Client: The target is an oxidoreductase FAD/NAD(P)-binding domain-containing protein from Actinomycetes, possibly just one domain of it.

Target sequence: MADELPSGAEVEVRGPLGNWFVWRSEQTEPVLLVAGGSGFVPLAAMIRAHREAASRSPFHLLYSVRTPDDVWYRDHLADGDSCLDVRIVYTRQAPPGSTRAPGRLTPDDLDASAAGLQPNSPIYVCGPTGFVESAGDLLLDLGRDPATIRTERFG

Starting minibinder: DNILVIVTSFDFELKSGREVHVFAIAESENELELHIMDKEGRLVAVWREVNGKPTLKVVDREIEVSLEDIKKIVEIALKLVREVLRQ

Predicted starting complex, target first:
Amino acid sequence: MADELPSGAEVEVRGPLGNWFVWRSEQTEPVLLVAGGSGFVPLAAMIRAHREAASRSPFHLLYSVRTPDDVWYRDHLADGDSCLDVRIVYTRQAPPGSTRAPGRLTPDDLDASAAGLQPNSPIYVCGPTGFVESAGDLLLDLGRDPATIRTERFG
Amino acid sequence: DNILVIVTSFDFELKSGREVHVFAIAESENELELHIMDKEGRLVAVWREVNGKPTLKVVDREIEVSLEDIKKIVEIALKLVREVLRQ
């Protein structure tokens, strides 16, 4: 019908309806960041802010990409930040010597990255729609409170 | 050192008719970073304003992002950021 809007026009009517991530440096609870592909880009901004604040809040990053060549900001992830735990998993090709077979996220992946979380720990998930839905389902299956899970998706 | 980070996203149609996805990162109403991406999640352009000095980095020249597009995207992003800050 003539009332249908282009994809971009719908954003103008979506005020406080969308998902969003908010993090404040005063927060001390551990945080889990779950990134699929280029969904890492906005989560990298949160990691940058965490470092700028010299926060002691434990940040855990679980970062799913296709191959090692697709890892964004690799050098910044390897900086040895004692309050940032990074786990990168690969869906198509893992580096030589890897003990995890390539594949989509599993319950074990999330369980390992969530091990240090508190019940109120925020969880930020960002990536393609299918990735976000799958990770969300896995987090709920692991018993995480839906109120702590924030998602941003594309595609 | 009270740092705040807001991340949000929205779809936008460029003047050319091309659809993009925008991630907006804000630490205040006066500090904004925009990552403009195509539908495949590839980076098209980065806009950043720090201390009142905007910069635009064009990553994919095959996708035209005009200054008019940027002004509209910034307006949408700031509206969303203000809504979050009011909560």

Where does the binder sit?

Consultant: Its first strand pairs with the target's backbone at Phe21, Trp23 and Ser25. Its sheet covers the target's helical surface around Pro42 and reaches Glu152 and Phe154. All structures and binding outcomes here are inferred by computation, not observed.

Client: What does the substitution M37E do, in the binder's third strand?

Consultant: The modelled interface holds level. Contact with the target's Ser38 becomes a hydrogen bond, but the pose shifts and binder Glu33 loses its salt bridge to the target's Arg48, perhaps cancelling any gain. The starting design remains the parent, the design each variant is made from and compared with.

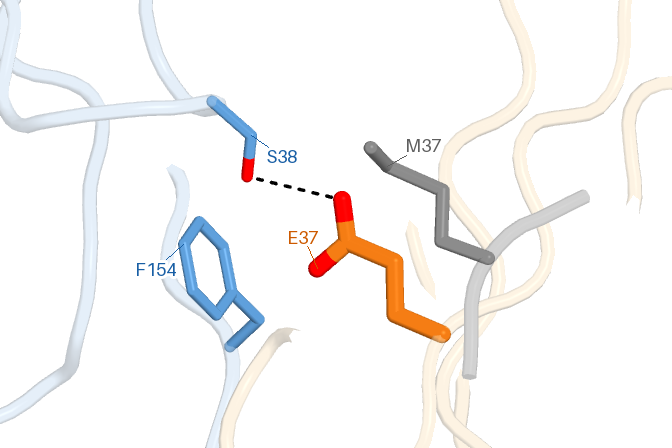
M37E near the target's Ser38 and Phe154, with the old side chain gray, the new one orange and target residues blue. These views use one predicted model apiece and draw its polar contacts as dashes; the text goes by what most predictions agree on, which may be fewer bonds.

Client: And D11E, in the first strand?

Consultant: The prediction hardly moves. Neither acid makes steady contact with the target, and Asp11 stays.

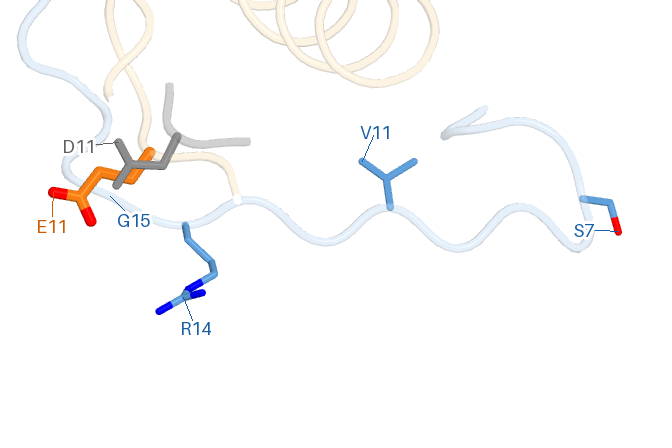
D11E with the target's Ser7, Val11, Arg14 and Gly15.

Client: What about Q87L, at the binder's tail?

Consultant: It ties with the parent and is set aside. Glutamine grazes the target's Trp20 and leucine grazes its Ala2, so neither seems to contribute much.

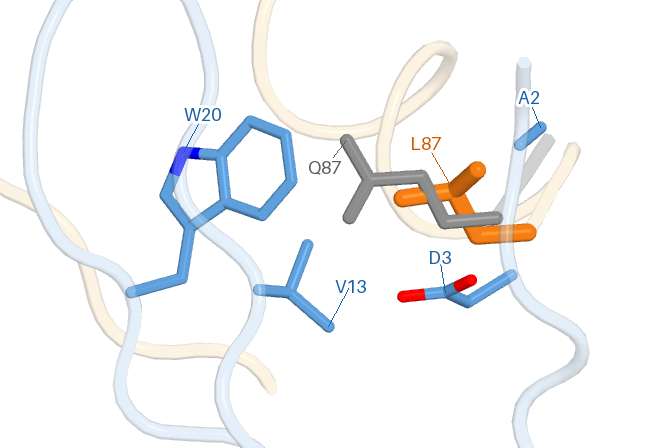
Q87L with the target's Ala2 and Trp20, the old binder overlaid on the new pose.

Client: Does E83R, in the helix, matter?

Consultant: The modelled interface is essentially unchanged. The charge reverses, but neither side chain has a steady partner on the target. Glu83 stays.

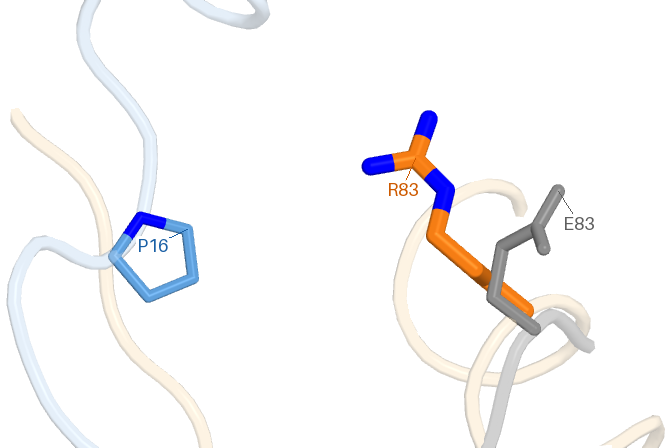
E83R beside the target's Pro16.

Client: How do L4G, V5S and V84L fare together?

Consultant: They come out behind in the prediction. Gly4 gives up leucine's contact with the target's Arg24, Ser5 trades the target's Ala49 for Met46, and Leu84 moves from its Trp20 to Asn19. The pose shifts and hydrogen bonds to the target's Ser25 disappear. Glycine and serine may loosen the pairing strand, though no single substitution can be blamed.

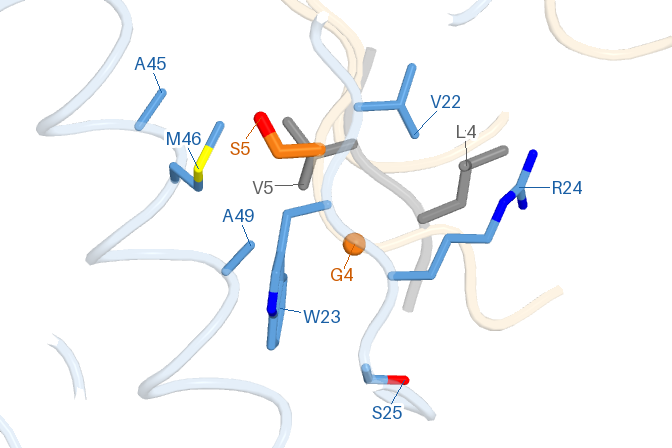
L4G and V5S near the target's Trp23, Arg24, Met46 and Ala49.

Client: And V84I alone?

Consultant: The modelled interface improves, making this the parent. Isoleucine keeps valine's contact with the target's Trp20, and its extra carbon may fit the ring more snugly. Binder Ile25 also gains contact with the target's Pro42.

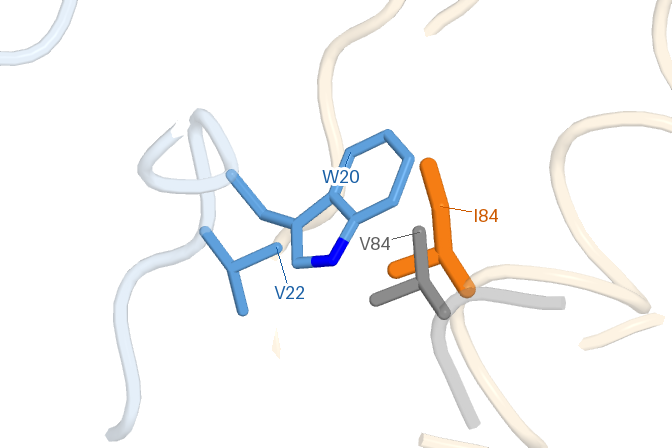
V84I with the target's Trp20 and Val22.

Client: What happens with L43M, in the fourth strand?

Consultant: It comes out ahead in the prediction and is carried forward. Leucine rests against the target's Trp72, whereas methionine only brushes its Val41. Binder Val5 gains the target's Met46, but the contacts don't clearly explain the result.

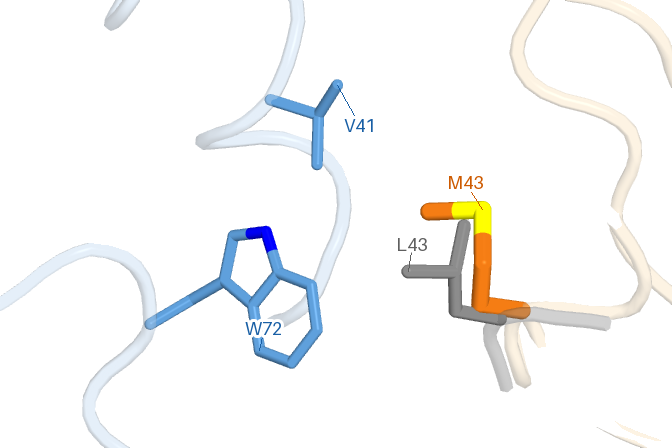
L43M with the target's Val41 and Trp72.

Client: What of F23Y, in the second strand?

Consultant: The modelled interface deteriorates sharply. Phenylalanine nestles among the target's Pro42, Cys126 and Phe154; tyrosine trades Phe154 for Glu152, and binder Val7 loses Pro42. This largely nonpolar pocket probably accommodates a hydroxyl poorly, so Phe23 stays.

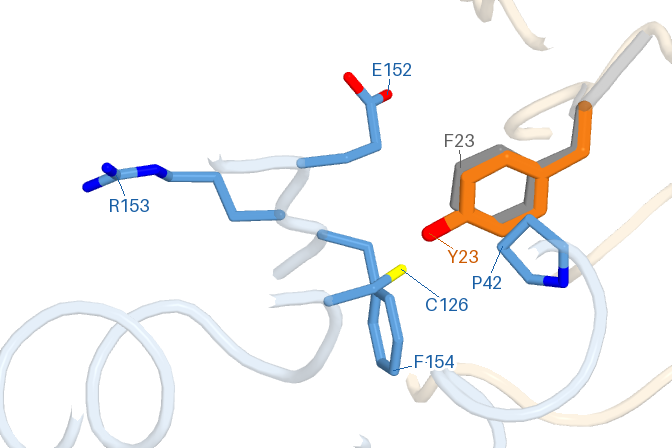
F23Y among the target's Pro42, Cys126, Glu152 and Phe154, the old binder overlaid on the new pose.

Client: Suppose I6L, V7M and S9K come together?

Consultant: That variant falls behind in the prediction. Leu6 keeps the target's Val22, and Met7 extends to its Glu152. Lys9 lies against Glu152 without serine's hydrogen bond, bonding instead to the target's Arg153 backbone. The pose shifts, possibly from crowding, but the substitutions' effects can't be separated.

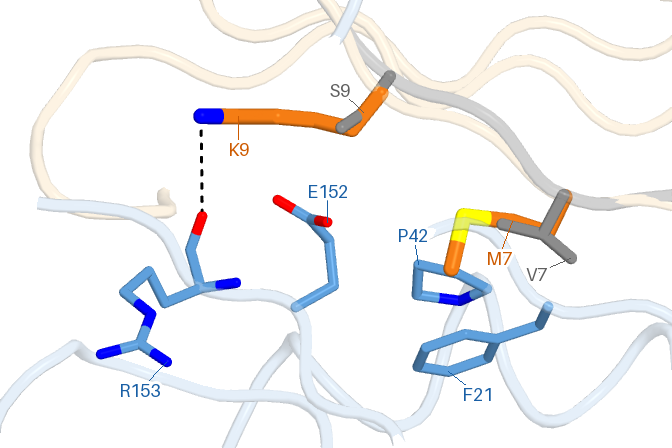
V7M and S9K near the target's Phe21, Pro42, Glu152 and Arg153, the old binder overlaid on the new pose.

Client: And S9D?

Consultant: It comes out far behind in the prediction. Serine's hydrogen bond to the target's Glu152 gives way to two neighboring negative charges, which probably repel. Binder His21 also loses its bond to the target's Arg153 backbone. Ser9 stays.

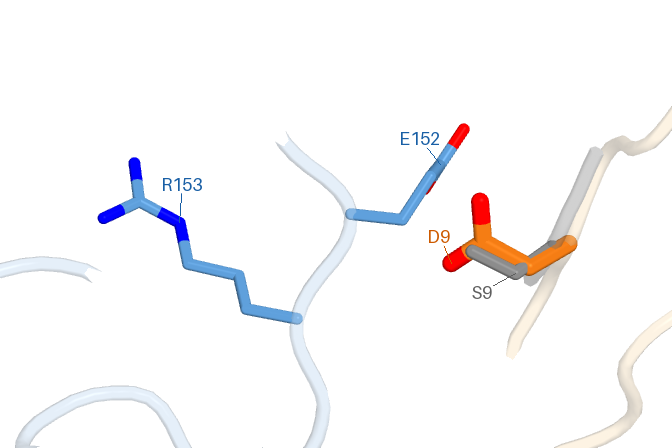
S9D with the target's Glu152 and Arg153.

Client: How about V7H?

Consultant: The modelled interface deteriorates markedly. Histidine preserves valine's contacts with the target's Phe21 and Pro42 and adds Glu152, while binder Val5 loses the target's Met46. A bulky, polar ring seems ill suited to this greasy spot.

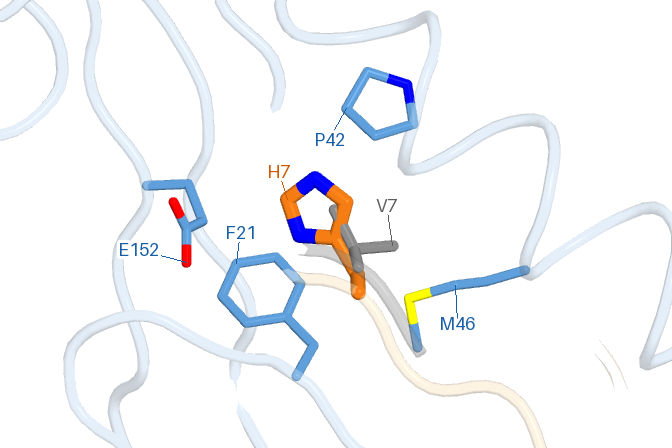
V7H among the target's Phe21, Pro42, Met46 and Glu152.

Client: What do D1N and L4M do as a pair?

Consultant: The modelled interface improves, and both enter the parent. Asn1 sheds a negative charge, keeps the bond to the target's Ser25 and adds one to its Glu52 backbone. Met4 spans the target's Val22 as well as Arg24. Either could be responsible.

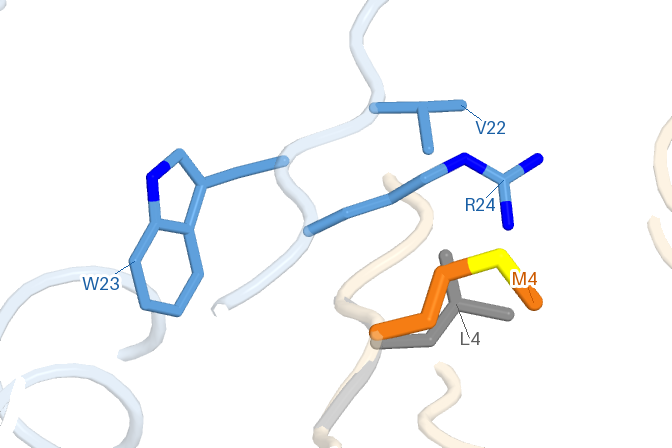
L4M with the target's Val22, Trp23 and Arg24.

Client: And V7I with K39S?

Consultant: The pair comes out behind in the prediction. Ile7 adds the target's Met46 to valine's contacts, while Ser39, in a loop, loses lysine's faint touch on the target's Phe154. Every larger residue tried at binder position 7 accompanies a setback, suggesting limited room, though K39S may contribute here.

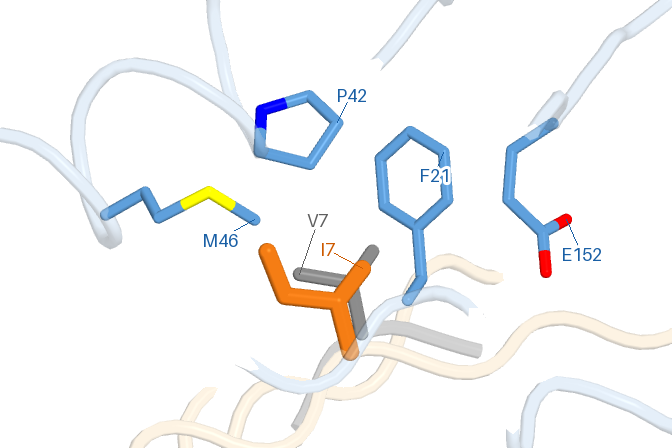
V7I among the target's Phe21, Pro42, Met46 and Glu152.

Client: Where does V5M land?

Consultant: Far behind the parent in the prediction. Methionine keeps the backbone bond to the target's Trp23 and reaches beyond Met46 to Ala45 and Ala49. However, the pose shifts and binder Ile6 loses the target's Val22. Compact, strand-favoring valine probably seats the strand better.

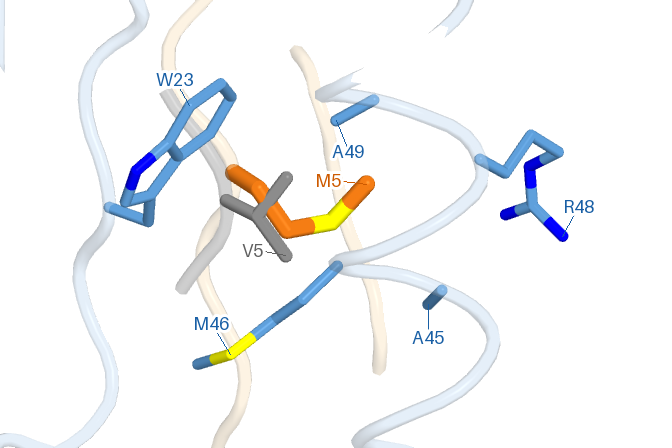
V5M with the target's Trp23, Ala45, Met46 and Ala49.

Client: What about E33D?

Consultant: It draws level in the prediction. The shorter acid loses the salt bridge to the target's Arg48, which suggests that bridge is dispensable. The parent keeps Glu33.

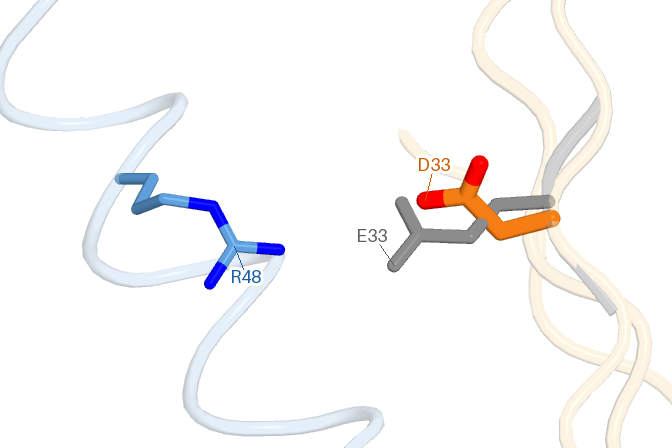
E33D beside the target's Arg48.

Client: And R82K, in the helix?

Consultant: The modelled interface stays much the same. Neither basic side chain steadily engages the target, and Arg82 remains.

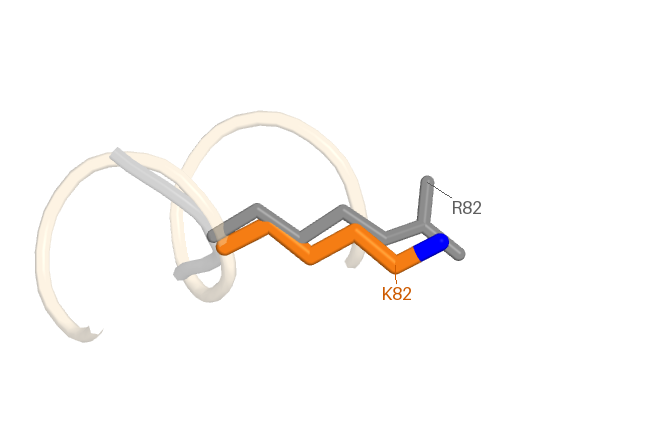
R82K, with no target residue near enough to draw.

Client: How does M4Q compare?

Consultant: It matches the parent in the prediction. Glutamine loses the target's Val22 but still lies along Arg24 and hydrogen-bonds to it, so a long polar side chain apparently serves too. Met4 stays.

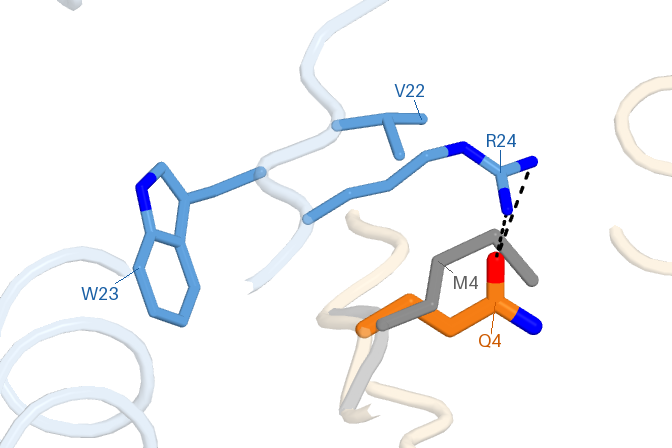
M4Q with the target's Val22, Trp23 and Arg24.

Client: What comes of E27Y, G41E and E49K together?

Consultant: They come out ahead in the prediction and are kept. Tyr27 removes a negative charge near the target's Glu52 and lightly touches its Ala45 and Arg48. Glu41 loses glycine's backbone bond to the target's Ser38, and binder position 49 has no steady contact before or after. Meanwhile, binder Glu40 gains a salt bridge to the target's Arg66. That bridge or reduced repulsion could help, but no substitution is isolated.

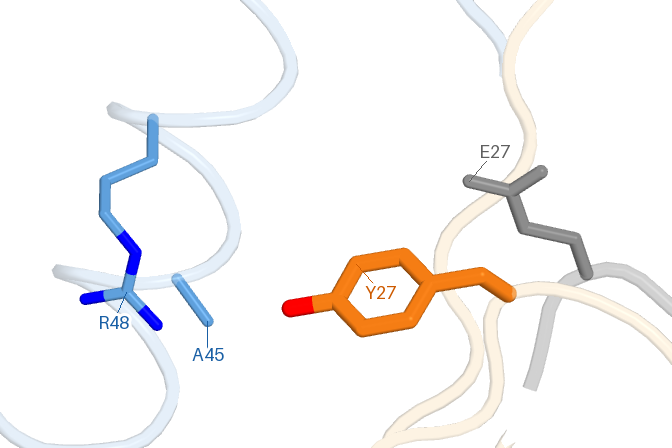
E27Y near the target's Ala45 and Arg48, the old binder overlaid on the new pose.

Client: Which design is best overall?

Consultant: That variant, carrying D1N, L4M, E27Y, G41E, L43M, E49K and V84I. It comes out far ahead of the start in the prediction, with a confidently modelled interface.

Final sequence: NNIMVIVTSFDFELKSGREVHVFAIAYSENELELHIMDKEERMVAVWRKVNGKPTLKVVDREIEVSLEDIKKIVEIALKLVREILRQ

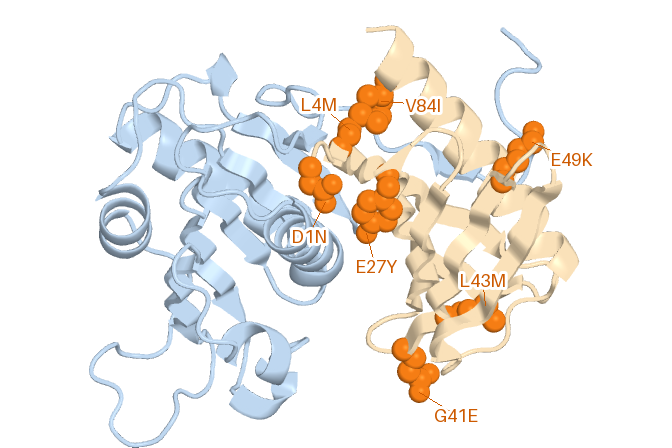
The final complex, target pale blue and binder pale orange, with side chains that differ from the start as orange spheres.

Client: So what does this target want from a binder?

Consultant: The predictions favor a strand paired through binder Ile3, Val5 and Val7 with the target's Ser25, Trp23 and Phe21. Valine suits positions 5 and 7, and methionine or glutamine at 4 covers the target's Arg24. They also favor binder Phe23 in the pocket formed by Pro42, Cys126 and Phe154, small, neutral Ser9 bonding to the target's Glu152, and Ile84 against its Trp20. Methionine is preferred at binder position 43, for unclear reasons.

At the edges, the best model has no acid at binder positions 1 or 27, near the target's Glu52, and pairs binder Glu40 with the target's Arg66, though these features arrive in combinations. The predictions argue against bulk at binder positions 5 and 7, a hydroxyl on the ring at 23 and an acid at 9. Extra contacts offer no assurance of stronger predicted binding when they disturb this core.